Side-chain replacements in a nanobody against PqqD

The site on PqqD (coenzyme PQQ synthesis protein D) from Humibacillus xanthopallidus poses a mixed chemical problem. Its strands present aliphatic side chains among acidic and basic ones, so a binder must cover hydrophobic surface while accommodating nearby charges. All structures and effects described here were computed, not measured.

Target: MSDDVEWGPASALSLRPVVDRLDTQDGTVVLVASGAAHRVVRLSHLGVEVLAAVGEGTTFDALEVAMLERLGPPPDGDLSRAVREAVRGLVEAGLLCVT

Starting nanobody: QVQLVESGGGPVEAGGSLRLSCAASGRTFSILFMAWFRQAPGKEREFLSVLFWRSGRASIADSVKGRFTMSRDPAKITVYLQMNGLKPEDTAVYYCAALTRVDEEVADINDVMDDWGQGTQVTVSS

Co-folded model of the target and the binder:
Amino acid sequence: MSDDVEWGPASALSLRPVVDRLDTQDGTVVLVASGAAHRVVRLSHLGVEVLAAVGEGTTFDALEVAMLERLGPPPDGDLSRAVREAVRGLVEAGLLCVT
Amino acid sequence: QVQLVESGGGPVEAGGSLRLSCAASGRTFSILFMAWFRQAPGKEREFLSVLFWRSGRASIADSVKGRFTMSRDPAKITVYLQMNGLKPEDTAVYYCAALTRVDEEVADINDVMDDWGQGTQVTVSS
């Protein structure tokens, strides 16, 4: 059984609460509690930038524009695809909500 | 790399309270998280609570929320588990653990602790 999520350009993105966050020499570490699960998440550079660009809330369209401004066009890839993949990973980790 | 010593266990009557302590020594500057677990005879180890060392902010497992709280004393490099309203099913060996590095992008707290104490027995009589 698959649970396909279709996100359109106007889909809303917001940050989910975390227990705490720590910036380290090796990157950013976040403690997430979701129901009975407790997870430690080490964020990639792209993940950190996506969370910062979401801020207090945004849409997919606005996020993609903000990420292009923050990171510039990727050398070999589709920034929109990379951003969507990052958002999916952050949703699965419990750090973002798409509505 | 971090040594952990639990104390404060022992016999207690149902409805009673205990405070467990876990003192850390060694490379304590590397501690990111401290946690409490327990293991009853014949059961899997159960996660109870975790604390982010720098902030002192803690999260408590739903099964013991409202009865157990976790705190720290940064001067003594010690964490505590305050256990109230104890029941016979709380009888277990209680373990302190520390996480000092994160090698993977996402990890379940139950699976990633670097250092463990030897445990302290809590026995709750009816």

Numbering runs sequentially along each chain. Replacements were always in the nanobody, and each mutant was built from and compared with the best design so far, the incumbent.

1. Phe33 to Leu with Asp103 to Asn was predicted to destabilize the complex. In CDR1, Phe33 had covered target Val29, Leu31 and Val40, while Asp103 in CDR3 only grazed target Arg42. The mutant could not be placed reliably, possibly because leucine fitted that hydrophobic patch poorly.

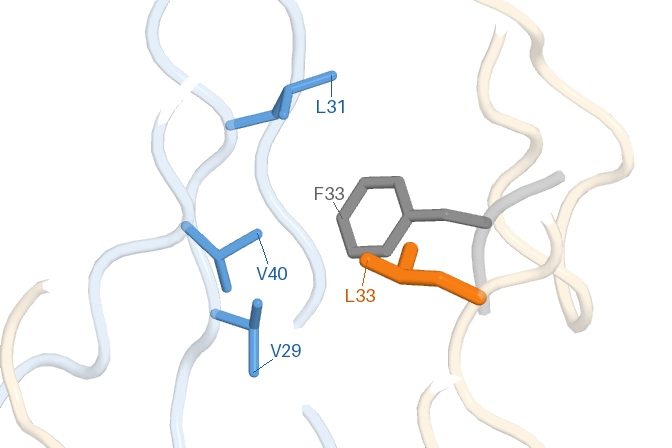
Phe33 to Leu beside target Val29, Leu31 and Val40, with old side chains gray, new ones orange and target residues blue. Dashes in these pictures mark polar contacts in a single prediction; a bond that most other predictions lack is treated as absent in the text.

2. Phe33 to Met with Val106 to Met was predicted to stabilize the complex, and both were kept. Met33 retained only target Val40, and binder Val50 lost contact with target Leu31. However, Met106 in CDR3 reached beyond target Val41 to Arg39 and Ala93, so its longer, flexible chain may have compensated.

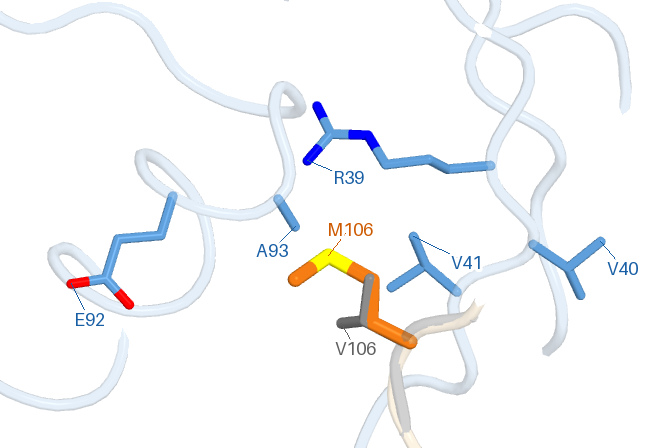
Val106 to Met with target Arg39, Val40, Val41, Glu92 and Ala93.

3. Val50 to Glu, Ala107 to Ile and Val112 to Ile were together predicted to destabilize the complex greatly. Ala107 had paired its backbone with target Val40, and both valines were marginal contacts. No dependable binding mode remained. A charge near target Leu31 or a β-branched residue at 107 could have been responsible.

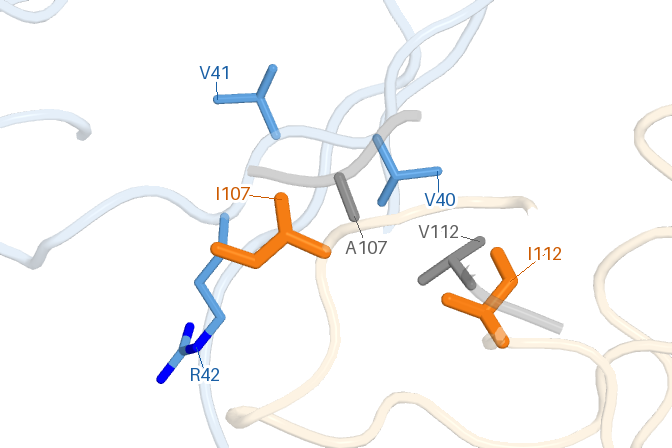
Ala107 to Ile and Val112 to Ile with target Val40, Val41 and Arg42.

4. Ser55 to Thr with Asp103 to Ser left predicted stability essentially unchanged, and the incumbent stayed. Threonine preserved the CDR2 hydroxyl and its hydrogen bond to target Asp20. Residue 103 bonded to target Arg42 through its backbone, which serine also supplied.

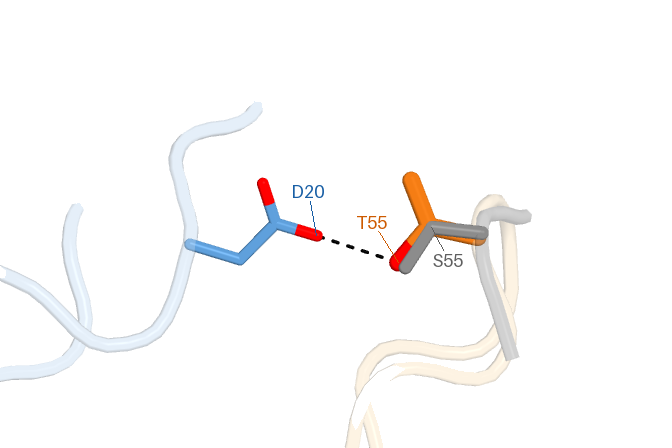
Ser55 to Thr with target Asp20.

5. Glu105 to Leu, Asp108 to Asn and Ile109 to Phe gave a large predicted destabilization. Glu105 and Ile109 had formed main-chain hydrogen bonds with target Arg42 and His38, respectively, while Asp108 was peripheral. The mutant's position was uncertain, perhaps because the new side chains disturbed this pairing between CDR3 and the target strand.

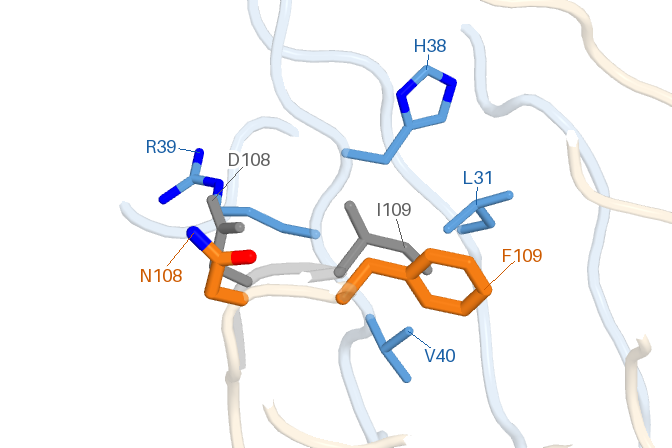
Ile109 to Phe and Asp108 to Asn with target Leu31, His38, Arg39 and Val40.

6. Glu105 to Tyr with Ile109 to Tyr was predicted to destabilize the complex severely. Both ends of the same pairing were altered, and again no reliable arrangement emerged. An aromatic ring may have been too bulky where Ile109 had rested against target His38.

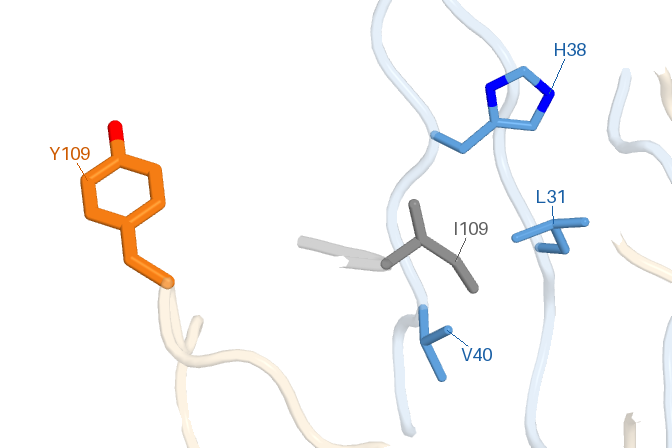
Ile109 to Tyr, overlaid on the incumbent's pose, with target Leu31, His38 and Val40.

7. For Phe52 to Tyr with Ala107 to Pro, the predicted destabilization was large, and the binding geometry was unresolved. In CDR2, Phe52 had lain against target Asp20, Arg21, Leu22 and Leu31, where an added hydroxyl might not fit. Proline lacks an amide hydrogen and could have broken the backbone pairing with target Val40.

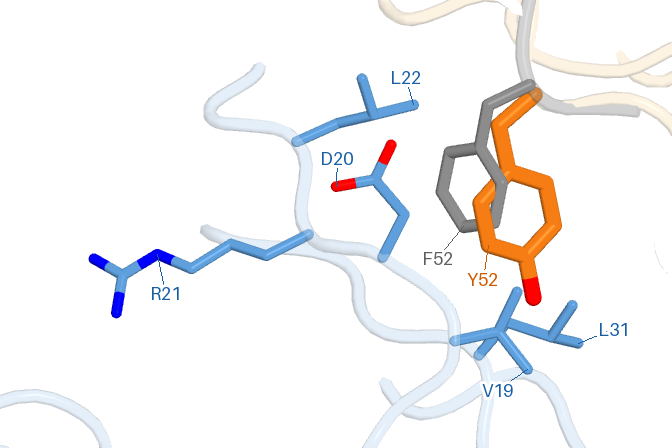
Phe52 to Tyr, overlaid on the incumbent's pose, with target Val19, Asp20, Arg21, Leu22 and Leu31.

8. Asp103 to Tyr, Ala107 to Asn and Asp114 to Asn were predicted to stabilize the complex and entered the incumbent. Asn107 kept the pairing with target Val40, leaned against that residue and added a hydrogen bond to its backbone, as an amide side chain can. Tyr103 retained the bond to target Arg42, Asn114 made no persistent contact, and binder Arg101 gained contact with target Asp26. No replacement could be credited alone.

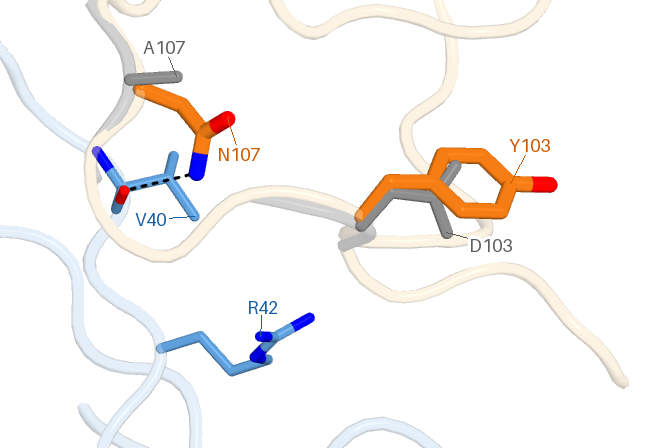
Ala107 to Asn and Asp103 to Tyr with target Val40 and Arg42.

9. Val50 to Met, Ser59 to Asp and Val102 to His were predicted to destabilize the complex sharply. Ser59 had touched target Val19 and hydrogen-bonded to His38. Val102 had nestled against target Val29, Val40 and Arg42, with backbone bonds to Asp26 and Arg42. The mutant had no trustworthy placement, suggesting that these sites, or the marginal one at 50, resisted larger or more polar groups.

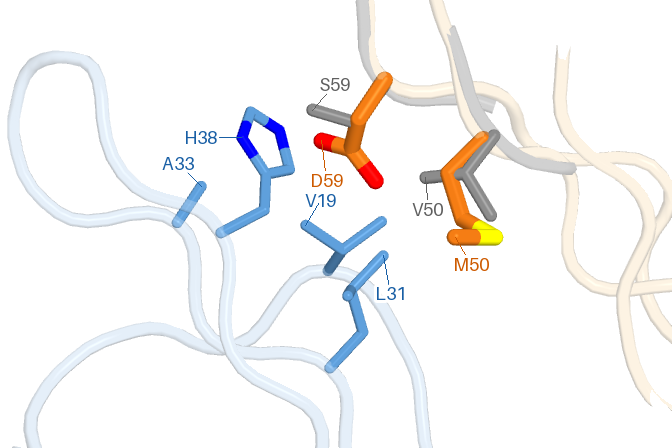
Ser59 to Asp and Val50 to Met, overlaid on the incumbent's pose, with target Val19, Leu31, Ala33 and His38.

10. Tyr103 to Trp, Glu104 to Asp and Glu105 to Asp were predicted to destabilize the complex. The backbone bonds to target Arg42 survived, residue 104 stayed marginal, and Asp105 even added a salt bridge to that arginine. The contacts did not explain the loss.

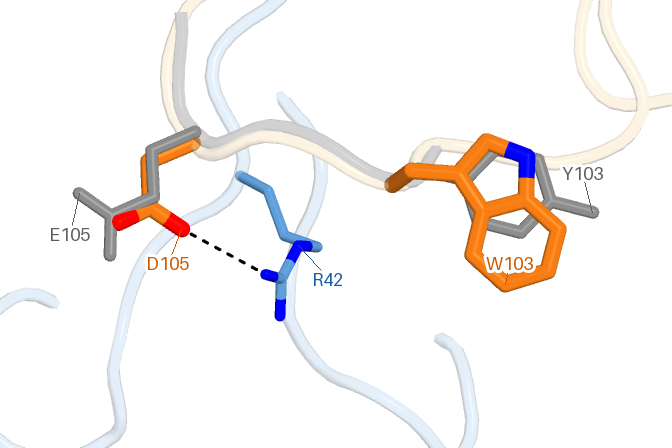
Glu105 to Asp and Tyr103 to Trp with target Arg42.

11. A large destabilization was predicted for Val102 to Arg with Asp108 to His, and the mutant could not be positioned with confidence. Asp108 had only brushed target His38. The likelier cause was arginine at 102, which put a long cation into a hydrophobic site beside target Arg42.

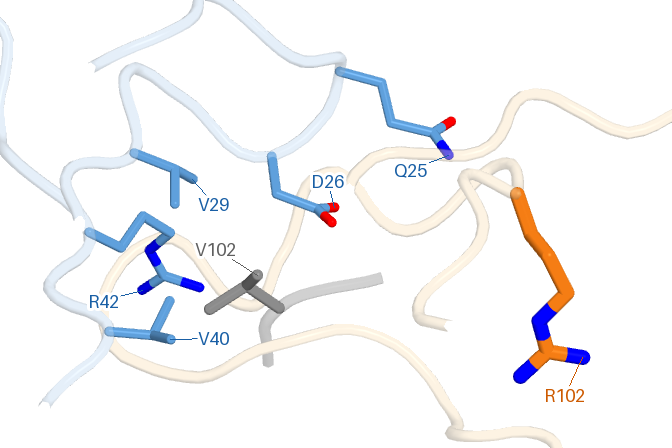
Val102 to Arg, overlaid on the incumbent's pose, with target Gln25, Asp26, Val29, Val40 and Arg42.

12. Arg101 to Ile with Glu105 to Ile was predicted to destabilize the complex greatly, leaving no credible binding mode. Arg101 had contacted target Gln25 and formed a salt bridge with Asp26, which isoleucine cannot do. Ile105 may also have disturbed the backbone pairing with target Arg42.

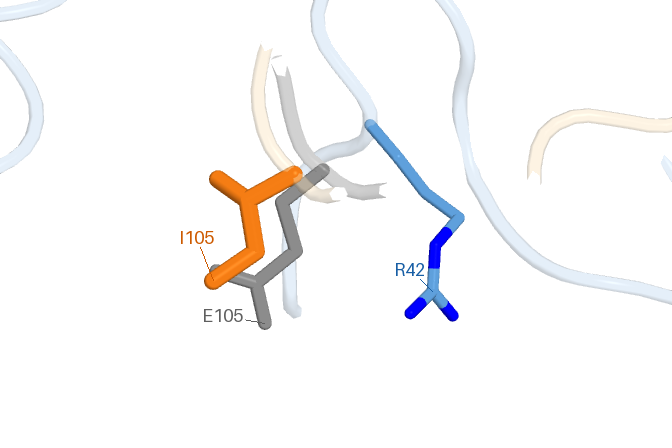
Glu105 to Ile with target Arg42.

13. Leu32 to Ser with Thr100 to Ile produced a steep fall in predicted stability. In CDR1, Leu32 had covered target Leu22 and Thr24, which the short, polar serine scarcely reached. Residue 100 had no persistent target contact in either form, so lost hydrophobic burial at 32 was the simpler explanation.

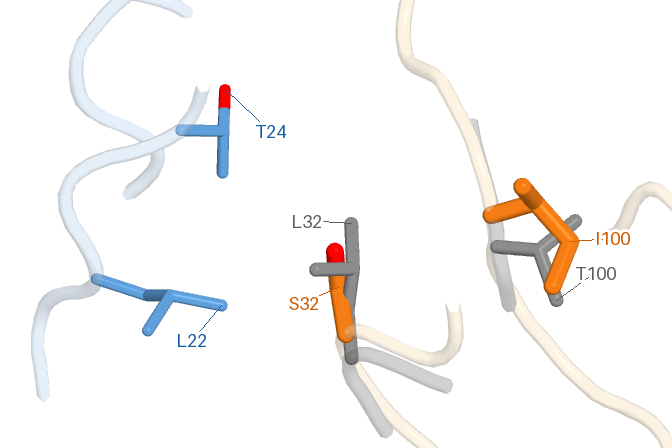
Leu32 to Ser and Thr100 to Ile with target Leu22 and Thr24.

14. Phe52 to Val with Glu104 to Gln was predicted to stabilize the complex, and this mutant became the incumbent. Val52 kept target Asp20 and Leu22 but gave up Val19, Arg21 and Leu31, while binder Met33 gained Leu31. Removing the ring may have let neighboring side chains settle better. Gln104 remained at the fringe of target Arg42, although its loss of charge could also have mattered.

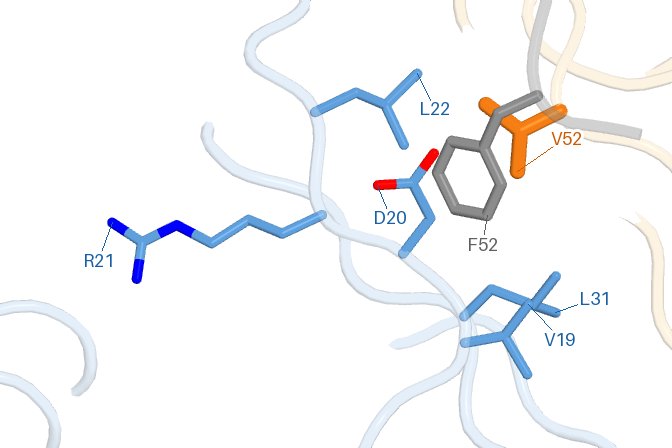
Phe52 to Val with target Val19, Asp20, Arg21, Leu22 and Leu31.

15. Glu105 to Ala with Asp108 to Thr had no appreciable effect on predicted stability and was not retained. Ala105 preserved the main-chain bond to target Arg42, and Thr108 merely skimmed target His38 and Arg39. Neither carboxylate therefore appeared essential.

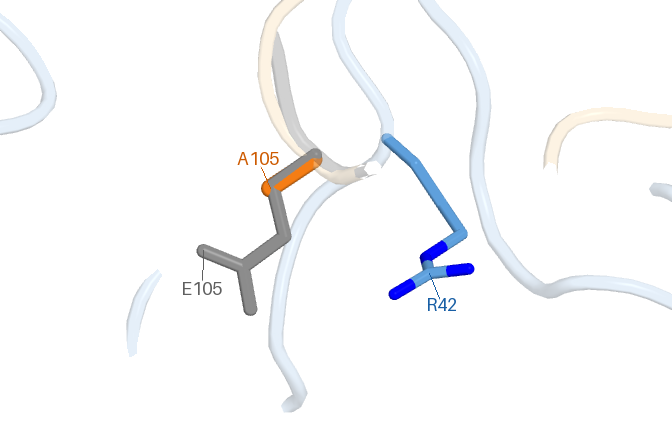
Glu105 to Ala with target Arg42.

16. Arg57 to Ser, Glu105 to Gly and Ile109 to Leu were predicted to destabilize the complex strongly. In CDR2, Ser57 exchanged the salt bridge with target Asp20 for a hydrogen bond. Both CDR3 backbone bonds persisted and Leu109 added target Val40, but binder Leu32 lost target Leu22, and binder Arg101 no longer lay against target Gln25 and Asp26. Weaker charge pairing or a more flexible loop may have contributed.

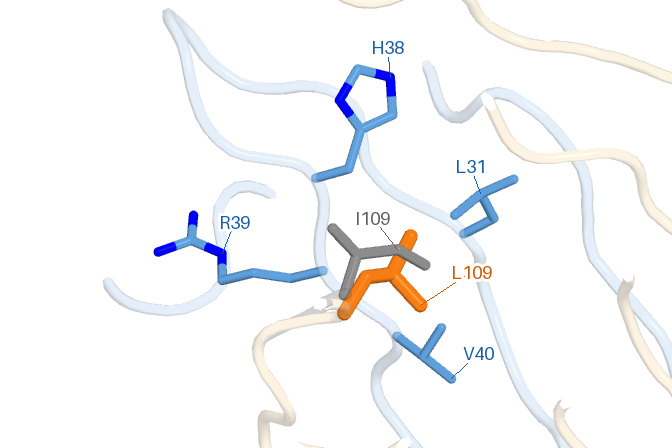
Ile109 to Leu with target Leu31, His38, Arg39 and Val40.

17. Ser55 to Pro with Asp108 to Tyr lowered the predicted stability. Proline removed the hydrogen bond to target Asp20, and binder Leu32 lost target Leu22. New contacts from Tyr108 to target Ala37 and Arg39, and from binder Met106 to target Val41, apparently did not compensate.

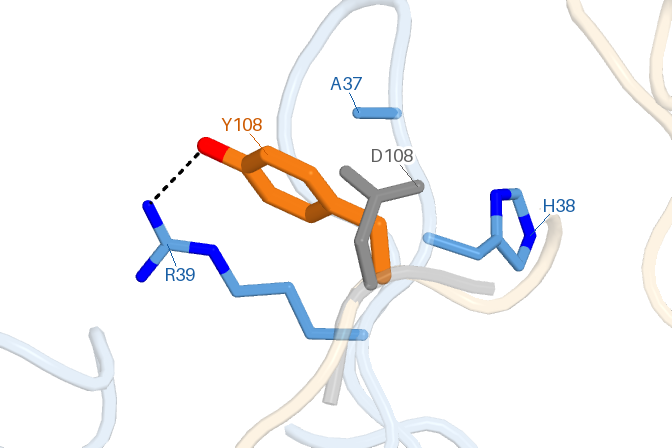
Asp108 to Tyr with target Ala37, His38 and Arg39.

18. Tyr103 to Asn with Asn107 to Gln was predicted to be about neutral, and the incumbent stood. Asn103 lost the bond to target Arg42, and Gln107 kept only the main-chain pairing with target Val40. Gains by binder Val102 and Met106, against target Arg42 and Val41 respectively, may have offset these losses.

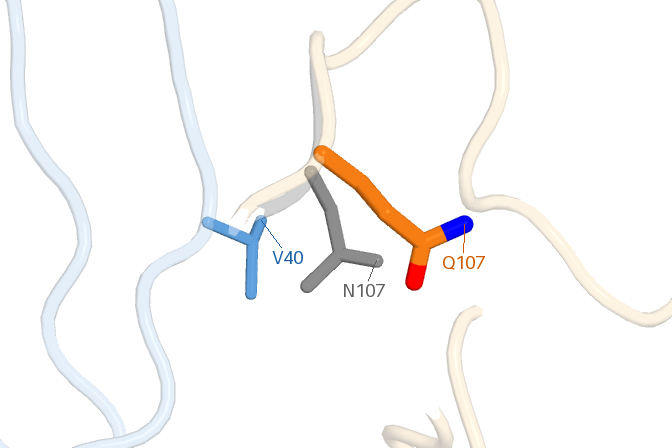
Asn107 to Gln with target Val40.

The best design was mutant 14, carrying Met33, Val52, Tyr103, Gln104, Met106, Asn107 and Asn114. Its interface was modelled with confidence, and its complex was predicted to be far more stable than the starting one.

Final nanobody: QVQLVESGGGPVEAGGSLRLSCAASGRTFSILMMAWFRQAPGKEREFLSVLVWRSGRASIADSVKGRFTMSRDPAKITVYLQMNGLKPEDTAVYYCAALTRVYQEMNDINDVMNDWGQGTQVTVSS

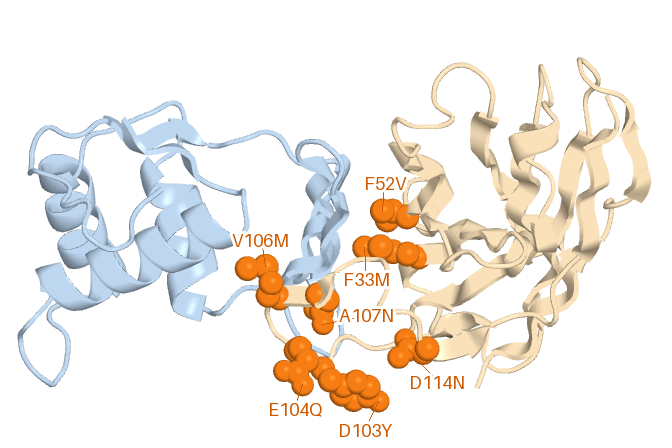
The final complex, with the target pale blue, the nanobody pale orange and side chains that differ from the start as orange spheres.

Overall, the predictions favored a CDR3 whose backbone at 105, 107 and 109 paired with target Arg42, Val40 and His38. Glutamate or alanine suited 105, asparagine or glutamine suited 107, and Ile109 was best left alone. Hydrophobic cover came from aliphatic binder residues: Leu32 and Val52 at target Leu22, Met33 at Leu31 and Val40, Val102 at Val29 and Val40, and Met106 at Glu92 and Ala93. The target's acids were best met by Arg57 and a hydroxyl at 55 for Asp20, and by Arg101 for Asp26, while binder Ser59 supplied a hydrogen bond to target His38.

The predictions disfavored mutants with proline at 55 or 107, aromatics at 109, large hydrophobes at 105, bulky polar residues at 102 or serine at 32, and those lacking either arginine. Because every mutant combined replacements, these individual preferences remained inferences.